# Side-chain changes in a nanobody against a Conexibacter sigma-70-like protein

The starting design was a 116-residue nanobody set against several helices and adjoining loops of a sigma-70-like protein from Conexibacter, possibly a single domain of it. All structures here were computed, and the binding verdicts were derived from them rather than measured.

Target sequence: MQVASEQEQVDEGEERVASLVERGLFASALEFYGAAGAAIDCGGSEKPALRLDLDALQAVRAAMGALERRIAIAWGAGLSYERIASITRLELELVELIVRRQRAEPAR

Starting nanobody: QLQLVESGGGLVQAGGSMRLSCAASGTFSAMFMGWHRQAPGKQRELVAKIVSYFTGYDDSVKGRFTISRDNTKNTVYLQMNSLKVEDTAVYYCAALTLDDGIDFYWGQGTQVTVSS

Folding the sequences together gives this model.
């Protein structure tokens, strides 16, 4: 089985996001940024009133909830705050806050 | 509560440049920001956004406007070059906060007037 070119691509790409945990975290972050970008695109006239698309805001909240769950999974799997922040491109302080909120909230 | 304060608007000649600022007051550093504008008698339209590392622009301003952020000051900037009369509008800053729930905020707006 000759995988020298596959080995190079695996070595360069897969090692950075090798685990299912890390790949799920990265994918969830991308979905969140997509939802957040769409919400910022939406707006009513004459702000400052809240005249944003409620569906877009709910999509951001849903995507953030999914991302927060993935962050909790990554933390429980032993990933550091710094590694989680690197994968998600979120600020370190926000990652720390998310983990604290997940640990403090009632189980569902 | 987050407060957004726009500044930097005013009168400028066509072909000129102007820089808008939007400072977010409060304790949050985790937010995504954008600029919209509304010309008289027209609907508000997105101008530019910055979402983490990603930026996006309306086609009408690409190559002329640049959005940037100073993370240490929770401030976003809109550098507007090669201004045209059709850029005349009230410019509104928008922010989507992430720290304490997901909430969306608008500034009060700043007038930009481009004279020919």
């Amino acid at each position: 089985m000759q995988v020298a070119s596959e080995q190079e691509q695996v070595d360069e790409g897969e090692e950075r996001v090798a685990s299912l945990v890390e790949r799920g975290l990265f994918a969830s972050a991308l979905e969140f940024y997509g939802a957040a970008g769409a919400a910022i695109d939406c707006g009513g006239s004459e702000k400052p009133a809240l005249r944003l698309d409620l569906d877009a805001l709910q999509a951001v909240r849903a995507a953030m909830g999914a991302l927060e769950r993935r962050i909790a999974i990554a933390w429980g799997a032993g990933l550091s705050y710094e590694r989680i922040a690197s994968i998600t491109r979120l600020e370190l302080e926000l990652v720390e806050l998310i983990v604290r909120r997940q640990r403090a909230e009632p189980a569902r | 509560q987050l407060q957004l304060v726009e500044s930097g608007g005013g009168l400028v000649q066509a072909g000129g440049s102007m820089r808008l600022s939007c400072a977010a007051s409060g304790t949050f550093s985790a937010m995504f920001m954008g600029w919209h504008r509304q010309a008289p008698g027209k609907q508000r339209e997105l101008v530019a956004k910055i979402v983490s590392y990603f930026t996006g622009y309306d086609d009408s301003v690409k190559g002329r406007f640049t959005i940037s952020r100073d993370n240490t000051k929770n401030t976003v900037y809109l550098q507007m070059n090669s201004l045209k009369v059709e850029d005349t509008a009230v410019y509104y800053c928008a922010a989507l906060t992430l720290d304490d729930g997901i909430d969306f905020y608008w500034g009060q707006g700043t007038q930009v007037t481009v004279s020919s």

Numbering runs sequentially along each chain, with no antibody scheme. The binder's Phe32 (CDR1), Val51 and Phe54 (CDR2), and Leu96, Leu98 and Phe104 (CDR3) covered a hydrophobic stretch formed by target Phe32, Tyr33, Ala36 and Ile40. Binder Ile102 lay against target Val60, Arg61 and Met64, while binder Lys49 and Asp103 formed salt bridges with target Asp41 and Arg61, respectively. Each variant was ranked against the parent sequence, meaning the best design up to that point.

## K49L

Against the parent sequence, K49L was predicted to leave the nanobody a far poorer binder. Lys49 in CDR2 had rested on target Ile40 and paired with Asp41. Leucine keeps hydrocarbon bulk but cannot form that salt bridge, which may be why no reliable pose emerged.

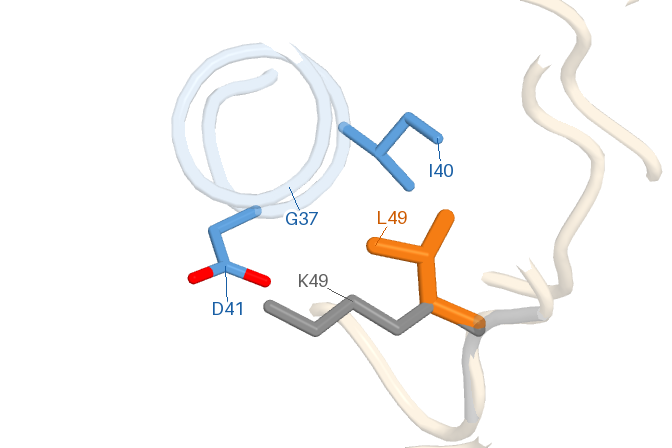
K49L overlaid on the parent pose near target Gly37, Ile40 and Asp41, with the old side chain gray, the new one orange and target residues blue. Here and below, any dashes link polar atoms that lie close in one sampled model; a bond that most other predictions lack is treated as absent in the text.

## L98D

With L98D present, the binder's modelled hold loosened sharply. Leu98 in CDR3 had leaned on target Phe32, and the aspartate variant could not be placed with confidence. A short carboxylate is costly to strip of water and probably made a poor partner for that ring.

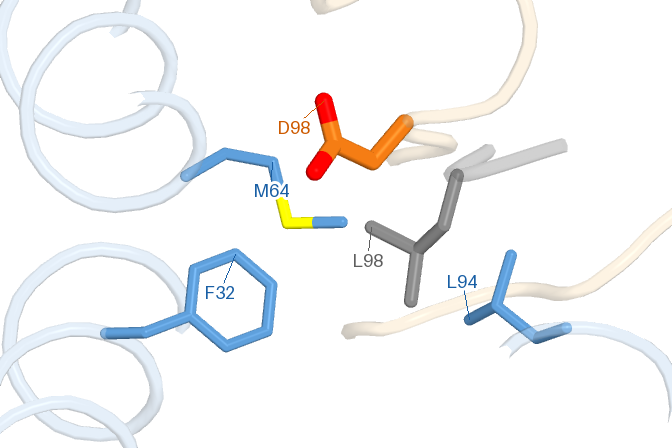
L98D overlaid on the parent pose near target Phe32, Met64 and Leu94.

## L98E

The L98E form was predicted to grip the target much less tightly. It too lacked a dependable pose, so an extra methylene did not make up for leucine's contact with target Phe32. Charge, more than reach, seemed to be the trouble, and Leu98 stayed.

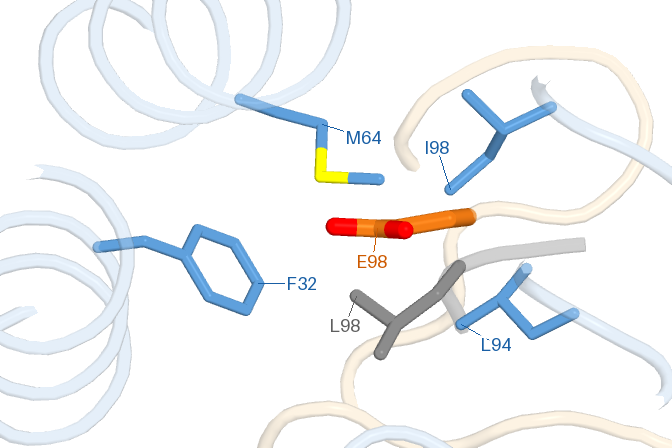
L98E overlaid on the parent pose near target Phe32, Met64, Leu94 and Ile98.

## V51G

V51G fell far short of the parent sequence in predicted binding. Val51 in CDR2 had pressed against target Tyr33, whereas glycine offers the ring no side chain and makes the backbone more flexible. Either effect could explain why the variant had no convincing placement.

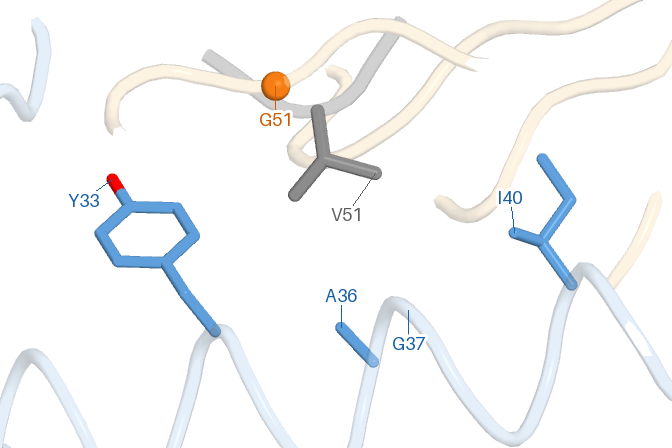
V51G beside target Tyr33, Ala36, Gly37 and Ile40.

## F104I

Compared with the parent sequence, F104I was expected to leave binding about unchanged. Phe104 in CDR3 had contacted target Ile40; isoleucine met Ala39 and Leu57 instead, and binder Met31 picked up target Glu91. Another hydrophobic shape apparently served as well here, but Phe104 was retained.

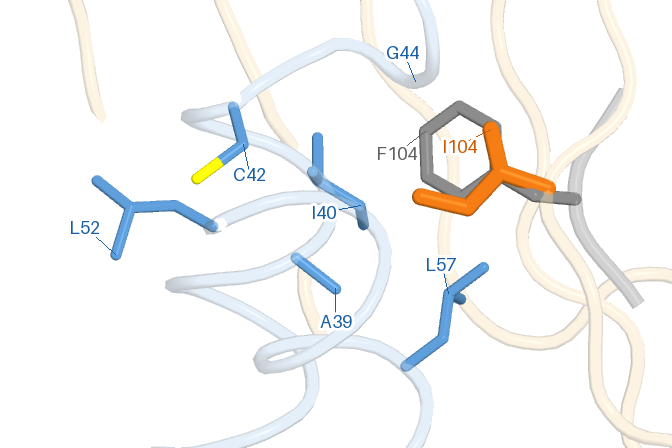
F104I among target Ala39, Ile40, Leu52 and Leu57.

## G34Y

Once G34Y was introduced, the computed hold weakened greatly. Gly34 in CDR1 had only grazed target Ile40, and the tyrosine variant gave no trustworthy pose. There was probably too little room for a large ring, so glycine stayed.

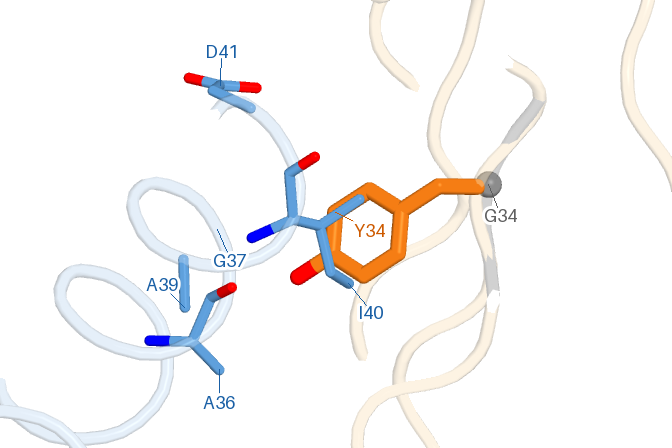
G34Y overlaid on the parent pose near target Ala36, Gly37, Ala39, Ile40 and Asp41.

## A30S

The A30S form gripped the target more tightly in the prediction. Ala30 in CDR1 had just brushed target Leu94. Serine settled against that leucine and hydrogen-bonded to target Glu91, while binder Leu96 gained contact with target Ile40. Giving the carboxylate a donor with little added bulk plausibly accounted for the gain, and A30S entered the parent sequence.

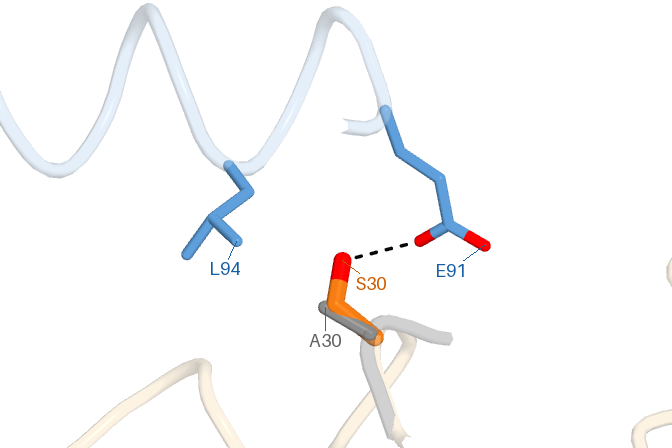
A30S beside target Glu91 and Leu94.

## S52G

S52G outperformed the new parent sequence in predicted binding. Ser52 in CDR2 had touched target Tyr33 and hydrogen-bonded to the backbone of Arg89. Glycine kept only a glancing contact with Tyr33, while framework Arg44 of the binder came against target Gly44. These contacts did not explain the gain, though glycine may have eased the loop's turn. S52G was carried forward with A30S.

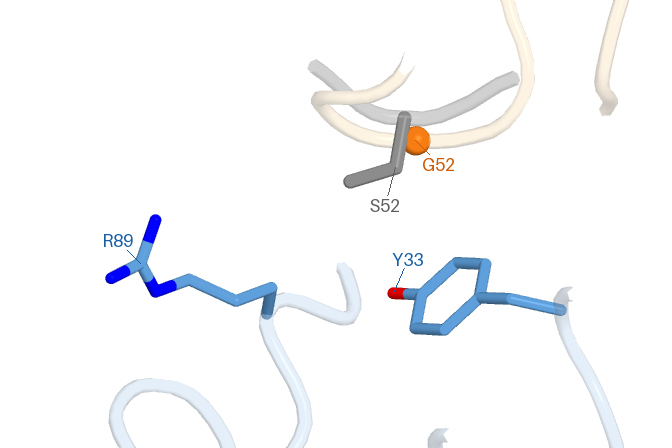
S52G beside target Tyr33 and Arg89.

## L96E

Relative to the parent sequence, L96E was predicted to make a much poorer binder. Leu96 in CDR3 had covered target Ala36 and Ile40, and with glutamate the binding pose became uncertain. Neither target side chain can compensate a buried charge, which likely made the acid a poor fit.

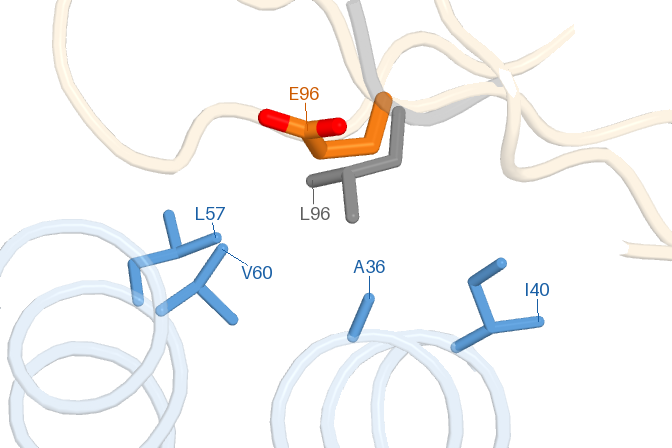
L96E overlaid on the parent pose near target Ala36, Ile40, Leu57 and Val60.

## F32D

With F32D in place, the modelled hold slackened severely. The binder's Phe32 in CDR1 had spanned the target's Phe32, Tyr33 and Ala36, and no credible pose remained with aspartate. Trading a broad ring for a small acid presumably removed packing and put charge against a nonpolar surface.

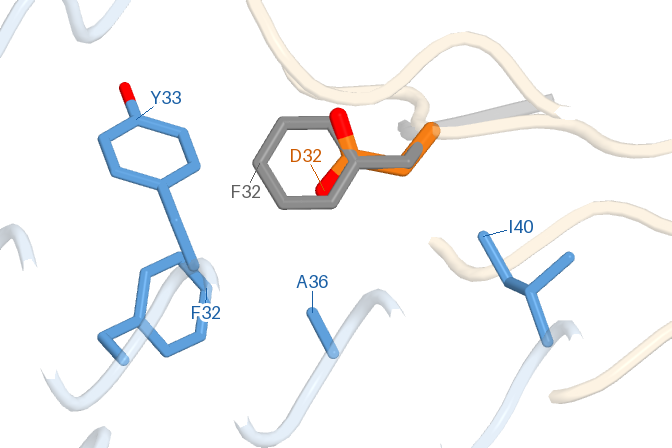
F32D overlaid on the parent pose near target Phe32, Tyr33, Ala36 and Ile40.

## S30M

The S30M form was computed to grip less tightly. Methionine kept serine's contact with target Leu94 and reached target Phe32, and binder Lys49 added packing against target Asp41. However, the hydrogen bond to target Glu91 disappeared. The extra packing apparently did not repay that loss, so Ser30 stayed.

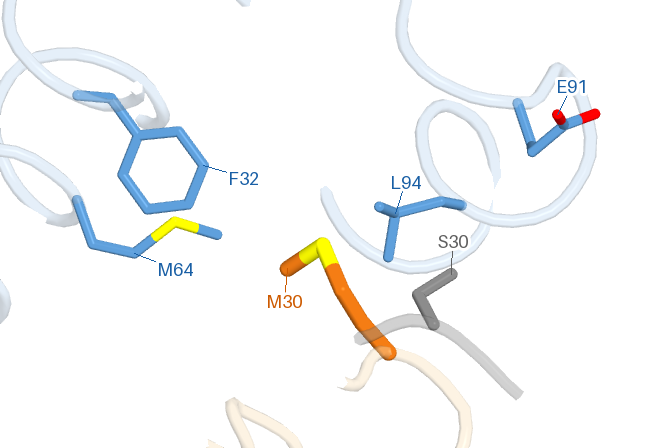
S30M among target Phe32, Met64, Glu91 and Leu94.

## I102T

I102T ranked far below the parent sequence in predicted binding. Threonine at this CDR3 position preserved the contacts with target Val60 and Arg61, including the backbone hydrogen bond, but no longer reached Met64.

Elsewhere, binder Ser30 and Lys49 lost their hydrogen bonds to target Glu91 and the Gly37 backbone, and binder Asp100 lost its salt bridge to target Arg101. Binder Gln43 newly touched target Glu46. Such scattered effects suggested that the smaller, more polar residue let the whole nanobody shift.

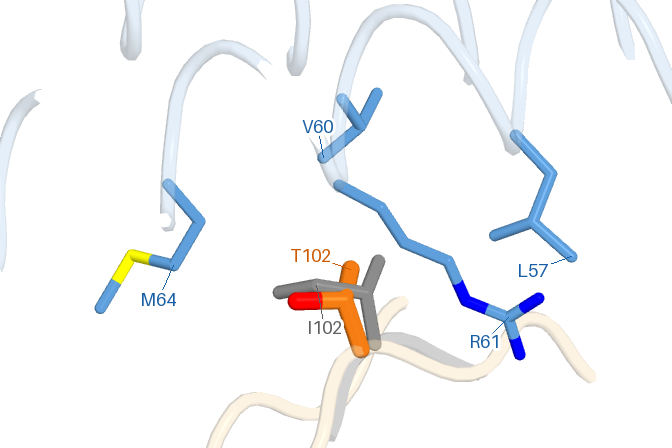
I102T beside target Leu57, Val60, Arg61 and Met64.

## S30Y

Against the parent sequence, S30Y was predicted to give a roughly equal binder. Tyrosine replaced serine's hydrogen bond with packing along target Glu91, Glu93 and Leu94, and target Gly44 exchanged its contact with binder Arg44 for one with Phe104. Engaging Glu91 by either route seemed sufficient, and serine was kept.

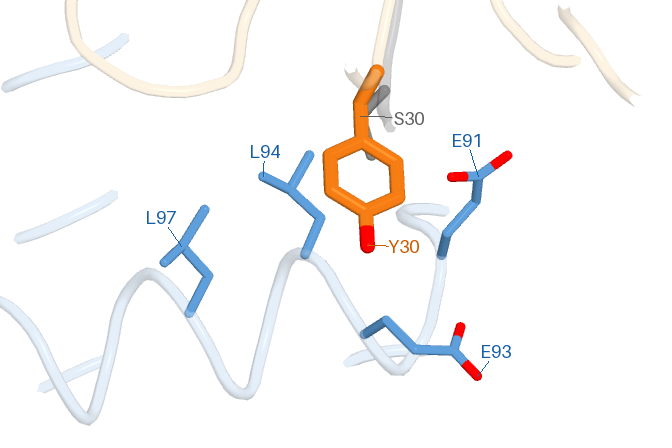
S30Y beside target Glu91, Glu93, Leu94 and Leu97.

## L98Y

With L98Y present, the binder's computed hold tightened. In the parent sequence, Leu98 lay against target Phe32 and Leu94. Tyrosine kept both, added Leu90 and hydrogen-bonded to Glu91. A ring tipped with a neutral hydroxyl appeared to suit this hydrophobic patch with an acid at its edge. L98Y joined A30S and S52G.

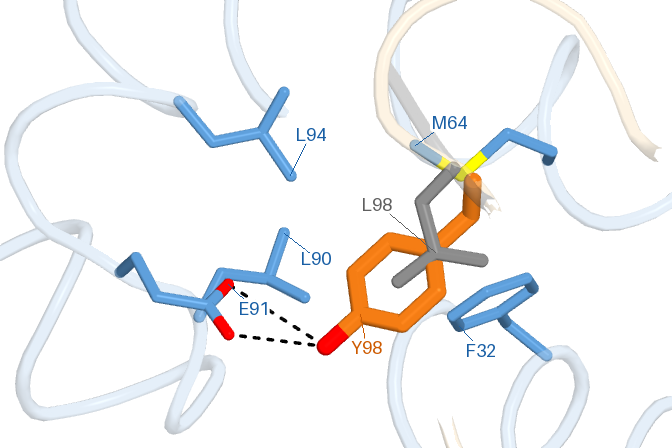
L98Y among target Phe32, Met64, Leu90, Glu91 and Leu94.

## S30A

The S30A form was expected to grip far less tightly. Returning to alanine removed the hydrogen bond to target Glu91 and left the position without a consistent partner. Binder Tyr98 left target Phe32 for Met64, Ile98 and a hydrogen bond to Glu68. Binder Phe54 also lost target Tyr33, and Lys49 lost its bond to the target's Gly37 backbone. The serine hydroxyl may therefore have helped keep the wider interface aligned, and Ser30 remained.

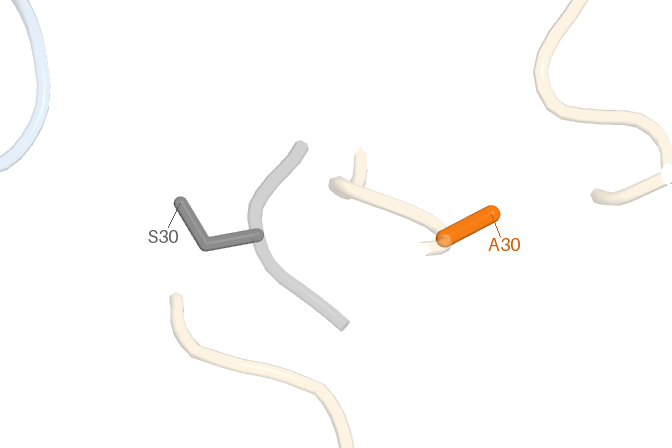
S30A with the old binder laid onto the new pose and no target residue near enough to draw.

## Y53N

Y53N underperformed the parent sequence by a wide margin in modelled binding. Tyr53 in CDR2 had lain against target Arg89, which asparagine scarcely reached, and framework His36 of the binder lost its hydrogen bond to the target's Gly44 backbone. An aromatic face can support arginine's long chain and flat charged group, something the short amide probably could not do.

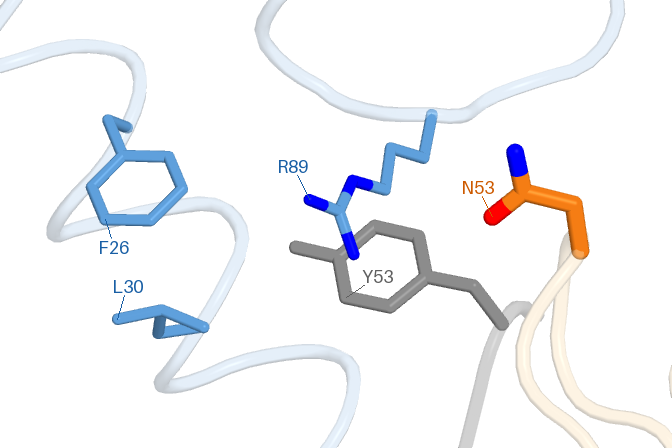
Y53N near target Phe26, Leu30 and Arg89.

## D100E

Next to the parent sequence, D100E left predicted binding about the same. Asp100 in CDR3 had formed a close salt bridge with target Arg101, whereas glutamate made only marginal contact. Binder His36 and Arg44 let go of target Gly44 as Phe104 picked it up. The salt bridge thus seemed dispensable, though Asp100 was retained.

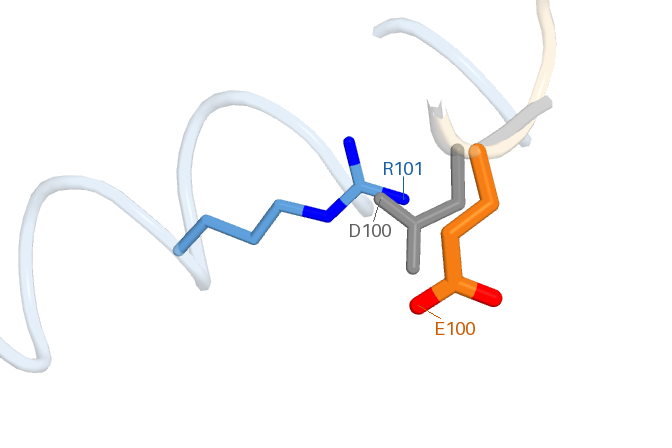
D100E beside target Arg101.

## Y98W

Once Y98W was in place, the predicted hold loosened greatly. Tryptophan touched target Phe32 and Met64 but gave up tyrosine's contacts with Leu90, Leu94 and Glu91. Binder Ser30 also lost its bond to Glu91, and Ile102 lost target Met64. The larger ring probably could not sit where tyrosine had and disturbed its neighbours, so Tyr98 stayed.

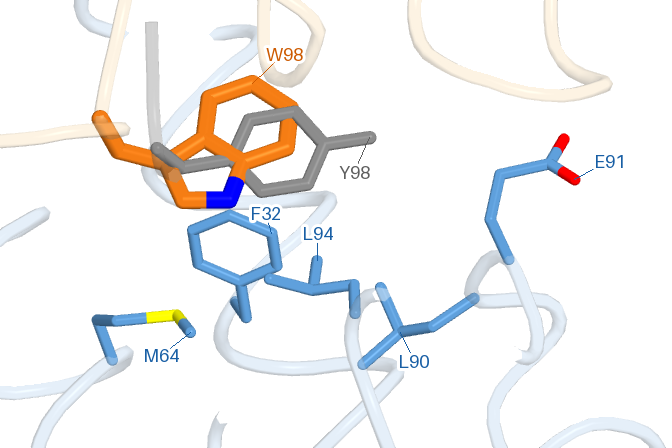
Y98W among target Phe32, Met64, Leu90, Glu91 and Leu94.

## A30S+S52G+L98Y and the target's preferences

The highest-ranked design carried A30S+S52G+L98Y. It was predicted to bind far better than the start, with a confidently modelled interface.

Final sequence: QLQLVESGGGLVQAGGSMRLSCAASGTFSSMFMGWHRQAPGKQRELVAKIVGYFTGYDDSVKGRFTISRDNTKNTVYLQMNSLKVEDTAVYYCAALTYDDGIDFYWGQGTQVTVSS

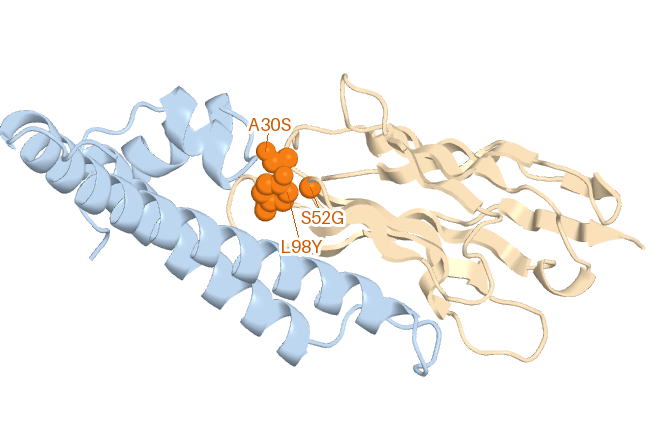
The whole final complex, with the target pale blue, the binder pale orange and side chains that differ from the start as orange spheres.

The predictions favored hydrophobic cover for target Phe32, Tyr33, Ala36 and Ile40, supplied by binder Phe32, Val51 and Leu96, with Ile102 reaching target Met64. Around that core they preferred a positive Lys49 opposite target Asp41 and an aromatic Tyr53 against target Arg89. Target Glu91 was best served by the hydroxyls of binder Ser30 and Tyr98, with the latter's ring also covering target Phe32, Leu90 and Leu94.

Glycine was preferred to the one alternative tried at each of binder positions 34 and 52. Isoleucine at 104, glutamate at 100 and tyrosine at 30 were tolerated in the backgrounds tested. The predictions argued against acids at binder positions 32, 96 and 98, a bulky ring at 34, tryptophan at 98, smaller side chains at 51, 53 and 102, loss of the charge at 49, and residues at 30 that failed to engage target Glu91.